Side-chain edits in a minibinder against a carboxypeptidase regulatory-like domain-containing protein

The target was a carboxypeptidase regulatory-like domain-containing protein from Acidobacteriota.

Target sequence: MNAKQKTTNRSNMARTLTIAAAAVLALGLGPLAKAADKGCTNATISGTFSQRGTGVITAPASLAGPMANAGTLTFDGNGGVTGVVVNSLNGTIVTGTEKGTYHVNADCTGTYTVQISPLGITGNAYFVINDLANEIQILTTDPDVVIVCVARRQFPVGDWRQ

Starting binder sequence: SDADTAEVINKIVDVLEAKNGDFTVDDTEEIAKDPDVKKELKKVKKKTGSGSAMANAMTVIWAIKKYQAKRAAAA

Co-folded model of the target and the binder:
């Protein structure tokens, strides 16, 4: 788009605006925004991943305690996610099934939202995809928990096509 | 807060005892939807400042575990 170029020659007035606003923008945001676009899509994480999680439940305080889990997540490549996860909630074992939606941003970050049965809760997470798309770092974003998970691809897509 | 949460758990156990079912943690969502249990769960939010879905699920799970233990001891 060359409209930016058409106005650049008279940007001597921009010196005043630059002192107030553009200097902050030039220092802070421009290069980072360009560098964040890595071309990831929902299809980038299509497949099944093993996962393990650890963390704490922080409320209510009298029931606060450690938690851990192991399980699988399956991303369908088109915004759908399912999973089966065995949780230890301070030593109480609860097997949950998860079903929901996910979205992958071009900078290879993303979010998912799942319904967890039989707990009857909605789980929300933020995640980041590694360069090979075979490992996902996951942070639960719901209140009253501090839980991180790592997920590793079980079956690379190209290796088991039938 | 501890005493308040314990009181809520005990009231939920009373609901489960009145129903006299074979409840497990697989019934957590169904139990949490019970009108009498929902009333007790609202007390947790009011007393602790936390009424998240996870906090409610934990409260119900503890009630189920306590109910199961009482039932096993009575057998």
């Amino acid at each position: 788009m060359n409209a930016k170029q058409k106005t650049t020659n008279r940007s001597n007035m921009a010196r005043t605006l630059t002192i107030a606003a553009a200097a902050v923008l030039a220092l802070g945001l421009g290069p980072l925004a360009k560098a964040a676009d890595k071309g990831c899509t929902n299809a980038t994480i299509s497949g099944t991943f093993s996962q393990r999680g650890t963390g704490v439940i922080t409320a209510p305080a009298s029931l606060a305690g450690p938690m851990a889990n192991a399980g699988t997540l399956t991303f369908d490549g088109n915004g759908g996610v399912t999973g089966v996860v065995v949780n230890s909630l301070n030593g109480t074992i609860v097997t949950g099934t998860e079903k929901g939606t996910y979205h992958v941003n071009a900078d290879c970050t993303g979010t998912y939202t799942v319904q967890i049965s039989p707990l009857g809760i909605t789980g929300n997470a933020y995640f980041v995809i590694n360069d090979l798309a075979n490992e996902i770092q996951i942070l639960t974003t719901d209140p009253d928990v501090v839980i991180v998970c790592v997920a590793r691809r079980q079956f690379p897509v190209g290796d088991w096509r039938q | 807060s501890d005493a308040d949460t314990a009181e809520v758990i005990n009231k939920i156990v009373d609901v489960l005892e009145a129903k006299n079912g074979d409840f497990t943690v697989d019934d957590t969502e169904e139990i949490a939807k019970d009108p009498d249990v929902k009333k007790e769960l609202k007390k947790v939010k009011k007393k602790t400042g936390s009424g998240s879905a996870m906090a409610n699920a934990m409260t119900v799970i503890w009630a189920i575990k306590k109910y199961q233990a009482k039932r096993a001891a009575a057998a």

All structures and effects on binding described here came from a structure prediction model, not from experiments.

The first mutant, K65E, was predicted to bind worse than the starting design, which served as the reference. In binder helix 4, K65 had rested against target T92. Glutamate kept that contact and added a hydrogen bond, but binder I9 and S52 lost touch with target L63 and P143, respectively. An extra hydrogen bond thus did not guarantee a better interface.

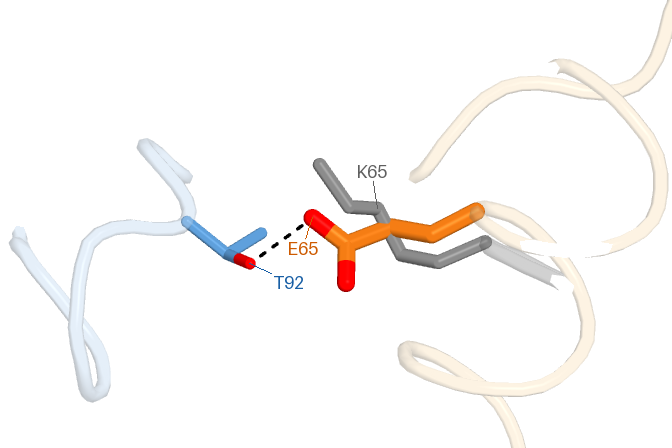
K65E beside target T92, with the old side chain in gray, the new one in orange and target residues in blue. Here and below, any dashes link polar atoms that lie close in one sampled model; the discussion ignores those that don't recur across predictions.

With T28F, predicted affinity fell sharply. T28, in binder helix 2, had sat against target L119, and the mutant could not be placed reliably on the target. A ring might seem a good partner for leucine, but there was probably too little room for one.

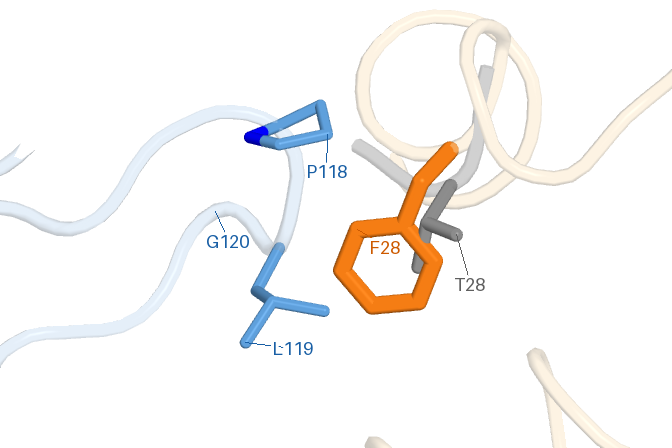
T28F overlaid on the reference pose, with target P118, L119 and G120.

T5P+S50L was predicted to bind far worse. T5 in binder helix 1 had hydrogen-bonded to target S62 and touched L63, while binder loop residue S50 had hydrogen-bonded to target D144. The mutant gave no trustworthy pose. Neither new side chain could make those bonds, and proline can disrupt a helix, but the two effects were not separated.

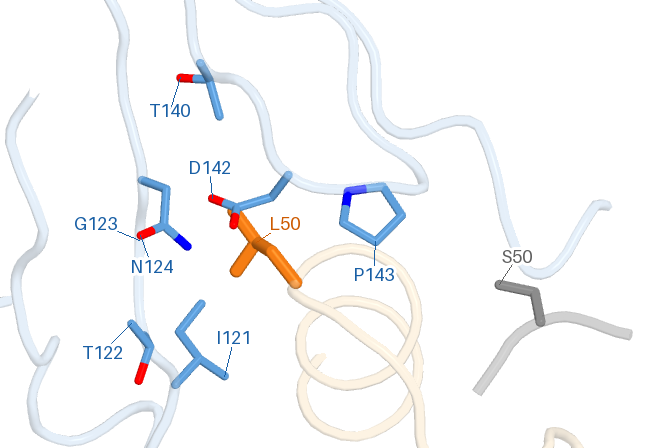
S50L overlaid on the reference pose, with target residues including I121, T122, D142 and P143.

Predicted affinity rose with A53D, which became the reference. Alanine in binder helix 4 had touched target I121. Aspartate preserved that contact and formed a hydrogen bond to the backbone of target T122, while binder A57 also came against target I121. The gain plausibly came from giving an exposed backbone group on a target strand a polar partner.

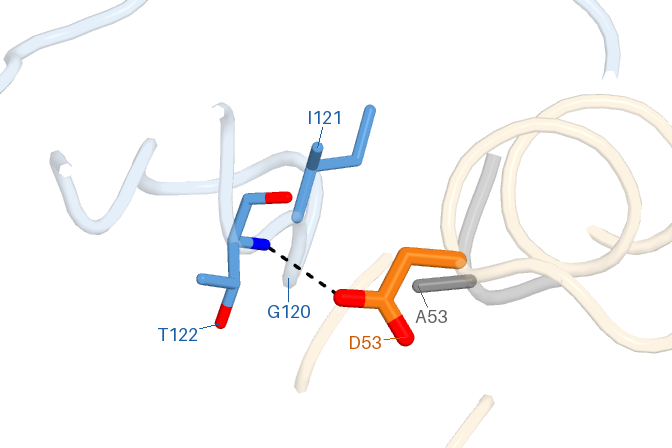
A53D with target G120, I121 and T122.

E29S lowered predicted affinity. In binder helix 2, both residues made a backbone-to-backbone hydrogen bond with target P118, but serine lost glutamate's contact with target G120. The longer side chain therefore seemed to contribute something beyond the main-chain bond.

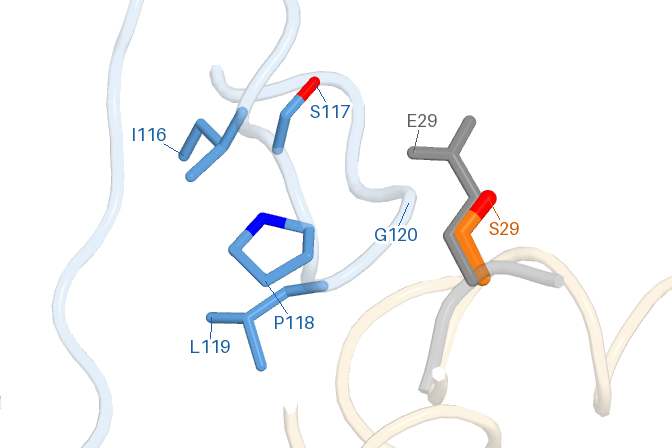
E29S with the target segment from I116 to G120.

A55L brought a large fall in predicted affinity. Leucine in binder helix 4 touched target P60, as alanine had, but binder I9 parted from target L63, and binder S52 lost its packing against target P143 and D144. The extra bulk may have wedged the surfaces apart.

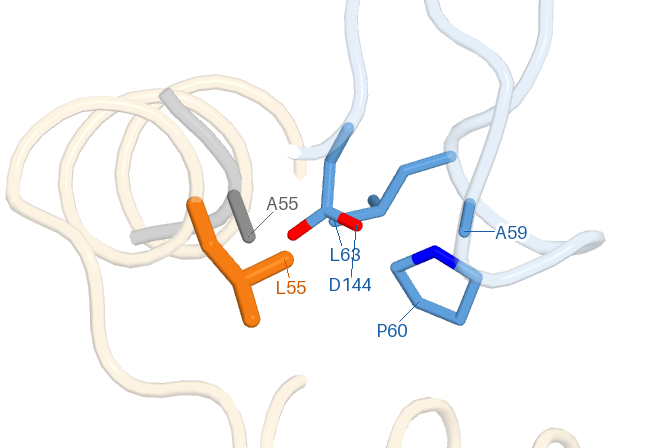
A55L with target A59, P60, L63 and D144.

W62I left predicted affinity about level, and the reference was retained. Tryptophan in binder helix 4 had lain against target L63, which isoleucine only grazed. Binder T5 and I9 also left that leucine, while binder T5 gained a hydrogen bond to target S62 and binder T48 met target P60. The large ring appeared dispensable, perhaps because the new contacts compensated.

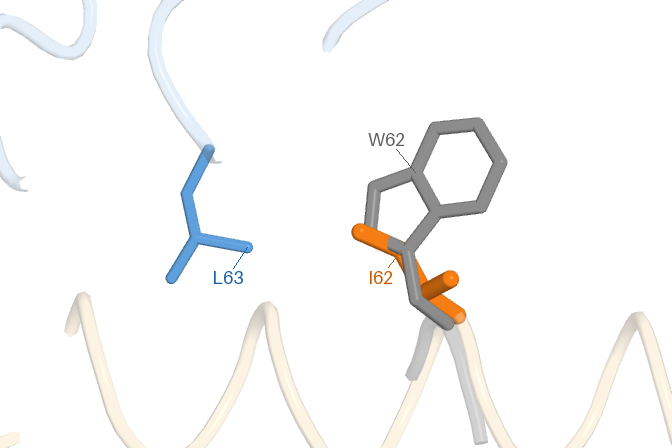
W62I beside target L63.

The M58F mutant was predicted to bind much worse. Methionine in binder helix 4 had fitted against target I57 and L89. Phenylalanine reached target V145 as well, but binder D53 lost its bond to target T122, and binder S52 its packing against target P143 and D144. A flexible chain probably suited this hydrophobic patch better than a rigid ring that disturbed other contacts.

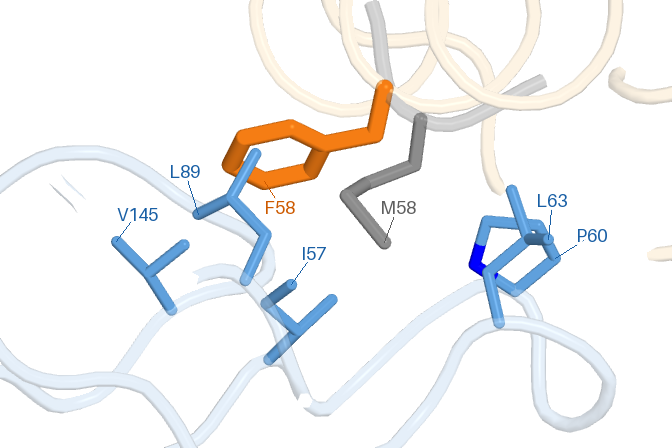
M58F with target I57, P60, L63, L89 and V145.

Predicted affinity fell with E29N+T59I. Asparagine in binder helix 2 retained both the backbone bond to target P118 and the contact with G120. In binder helix 4, T59 had only skimmed target P60 and L63, whereas isoleucine settled against P60. These contacts did not explain the decline, and neither edit could be singled out.

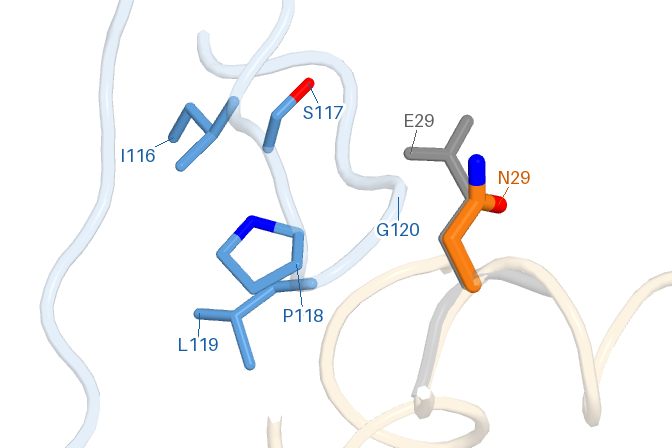
E29N with target I116 through G120.

M54W was predicted to bind better and joined A53D in the reference. Methionine in binder helix 4 had contacted target I57, I121 and V145. Tryptophan kept these, extended to target I147 and D142, and hydrogen-bonded to D142. Binder V44 and A55 also gained contacts with target P60 and A59, respectively. The indole likely suited this site by offering a broad face to the hydrophobic strand residues and an NH group to the polar edge.

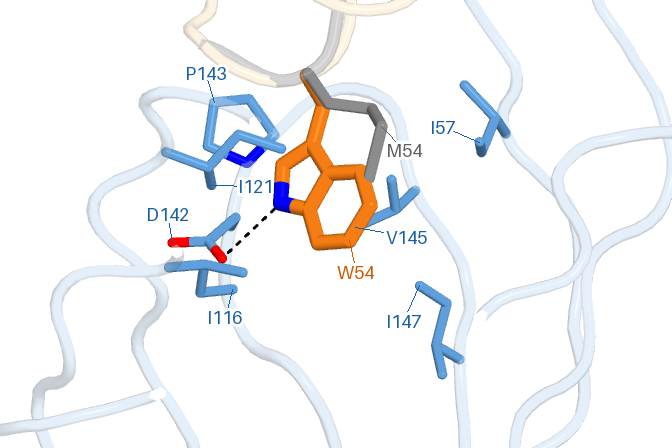
M54W with target residues including I57, I121, D142, V145 and I147.

For D2R+I61H, predicted affinity dropped steeply. Arginine in binder helix 1 touched target S62, as aspartate had. Histidine in binder helix 4 kept isoleucine's contact with target T92 and added L89, while binder K65 lost target T92. A polar ring beside leucine may have been unfavorable, although the charge reversal could also have contributed.

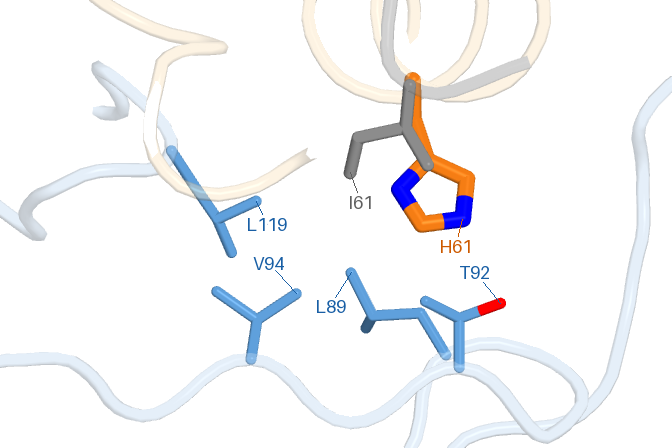
I61H with target L89, T92, V94 and L119.

D53S was predicted to bind about as well as the reference and was not carried forward. Serine in binder helix 4 reproduced both the contact with target I121 and the hydrogen bond to the T122 backbone. This suggested that aspartate's advantage over alanine lay in hydrogen bonding more than in negative charge.

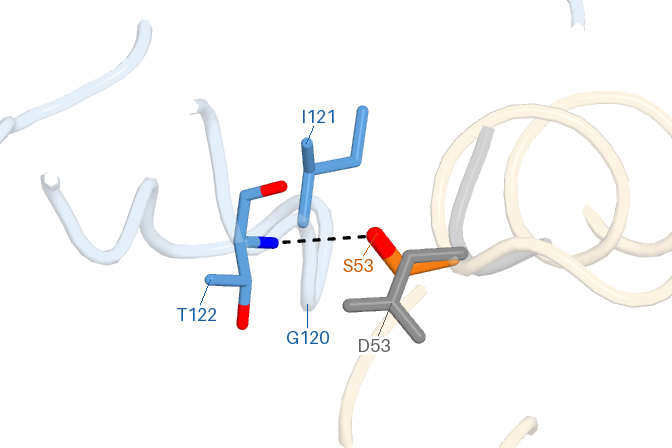
D53S with target G120, I121 and T122.

S52V was predicted to bind worse. This binder loop serine had touched target P143 and D144 and hydrogen-bonded to D144. Valine instead lay against target G120, bonded backbone to backbone. Binder D53 lost target I121 and T122 and approached the like-charged target D144, and binder W54 lost its bond to target D142. New interactions, including a salt bridge from binder K45 to target D144, did not make up the difference. The serine hydroxyl probably helped hold the binder in register.

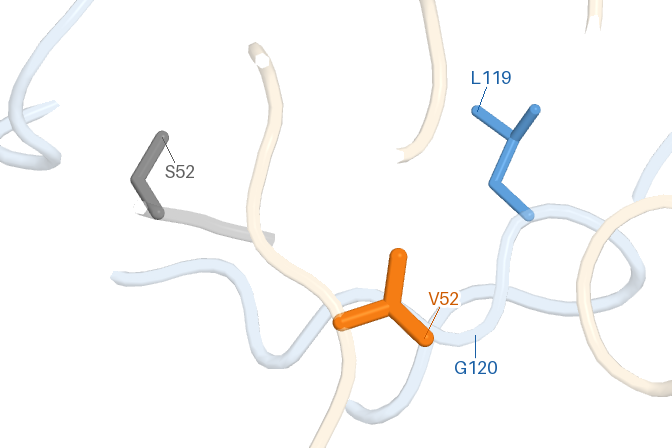
S52V with target L119 and G120, the old binder overlaid on the new pose.

Predicted affinity fell a long way with I61W. In binder helix 4, isoleucine had touched target T92, and tryptophan covered both T92 and V94. Binder K65 and V25 lost their respective contacts with those residues, so the ring seemed to crowd out its neighbors. Together with the histidine mutant, this pointed to limited space at binder position 61.

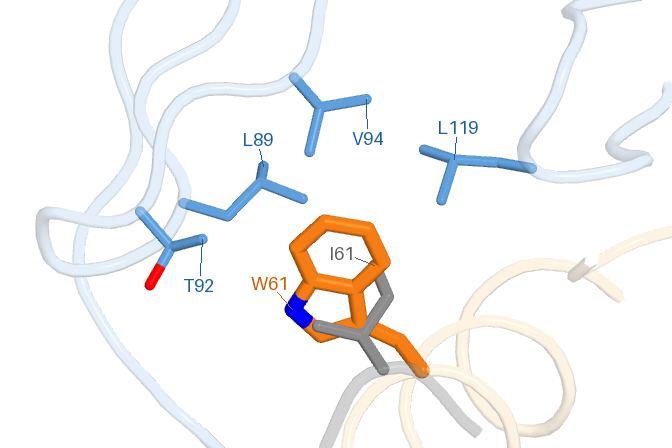
I61W with target L89, T92, V94 and L119.

V25A made little difference to predicted affinity, so valine stayed. This binder loop residue had leaned on target V94, whereas alanine scarcely reached T92 or V94. That contact appeared to matter little, making its loss an unlikely explanation for the I61W result.

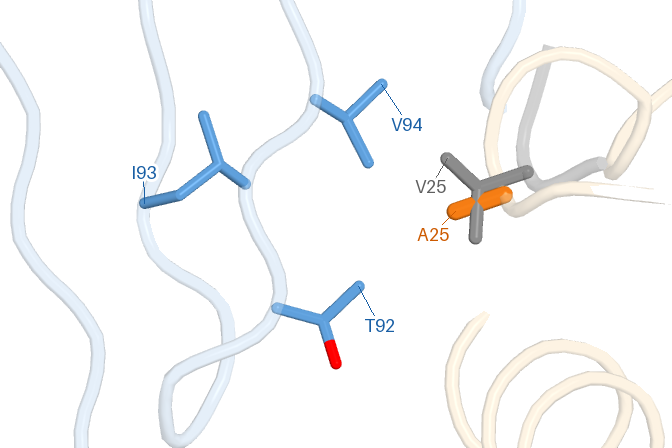
V25A with target T92, I93 and V94.

With A55S, predicted affinity held steady and the reference was unchanged. Alanine in binder helix 4 had touched target A59 and P60, and serine kept only A59. Set beside A55L, this suggested that small size mattered more here than hydrophobicity.

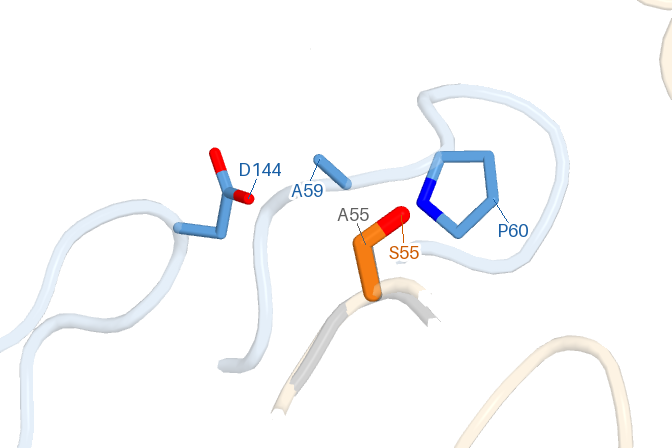
A55S with target A59, P60 and D144.

I9Y+S52M was predicted to bind far worse. Tyrosine in binder helix 1 retained little of isoleucine's contact with target L63. Methionine in the binder loop exchanged serine's partners, target P143 and D144, for G120. Binder D53 again left target I121 and T122 and neared D144, and binder W54 lost target I147. The resemblance to S52V implicated the loss of serine, though I9Y may have added to the cost.

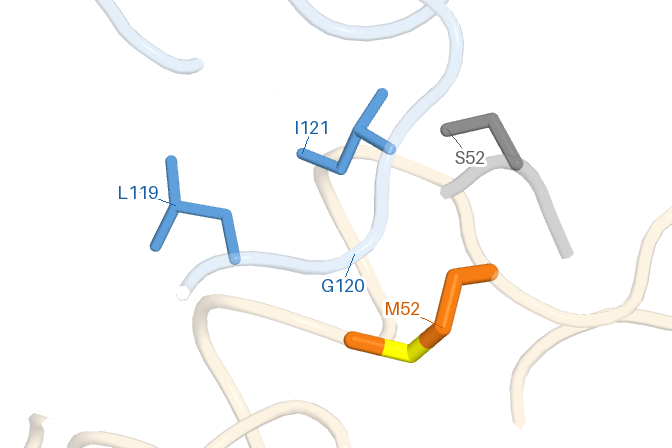
S52M with target L119, G120 and I121, the old binder overlaid on the new pose.

V44Y+S50I raised predicted affinity, and both edits entered the reference. Tyrosine in binder helix 3 contacted target P60, as valine had. Binder loop residue S50 had by then only brushed target A59 and D144, and isoleucine joined tyrosine against target P60. Fuller nonpolar cover of the proline may have helped, but neither edit was tested alone. The result also cautioned against blaming the T5P+S50L outcome simply on a hydrophobic residue at binder position 50.

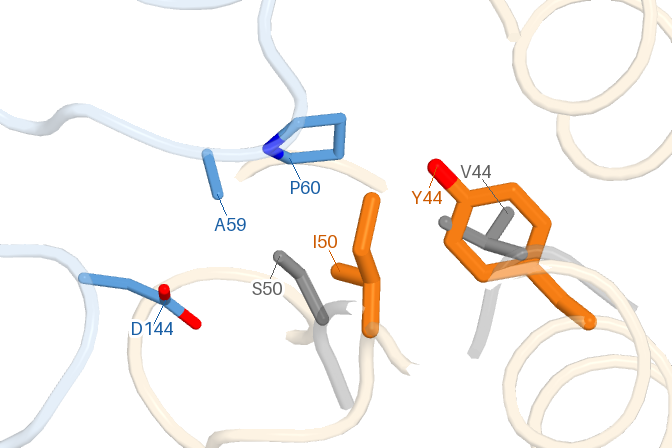
V44Y+S50I with target A59, P60 and D144.

Y44F left predicted affinity essentially unchanged, and tyrosine was kept. Either ring in binder helix 3 lay against target P60, so the tyrosine hydroxyl seemed unnecessary.

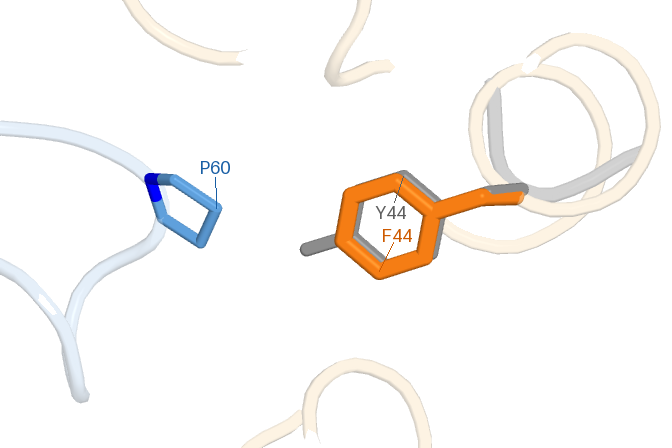
Y44F beside target P60.

The best design overall was V44Y+S50I+A53D+M54W. It was predicted to bind far better than the starting design, with a confidently modelled interface.

Final binder sequence: SDADTAEVINKIVDVLEAKNGDFTVDDTEEIAKDPDVKKELKKYKKKTGIGSDWANAMTVIWAIKKYQAKRAAAA

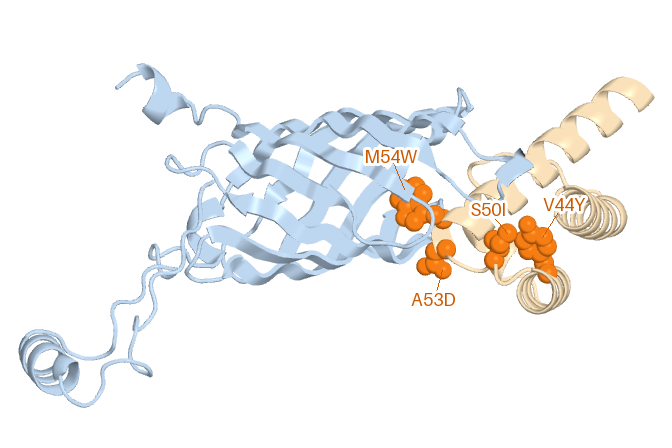
The whole final complex, with the target in pale blue, the binder in pale orange and side chains that differ from the start as orange spheres.

The predictions favored an interface centered on binder helix 4 and the loop before it. On the binder, they favored tryptophan at 54 for the hydrophobic patch beside target D142, flexible methionine at 58 against target I57 and L89, aspartate or serine at 53 to bond with the target T122 backbone, and serine at 52 to bond with target D144. Around this center, they favored an aromatic residue at binder position 44 together with isoleucine at 50 over target P60, a small residue at binder position 55, and retention of binder T28, E29, I61 and K65. Binder positions 25 and 62 tolerated smaller side chains.

The predictions disfavored rings at binder positions 28, 58 and 61, leucine at 55, hydrophobic replacements at 52, serine at 29 and glutamate at 65. Added bulk tended to help only where the hydrogen bonds and packing around it largely survived.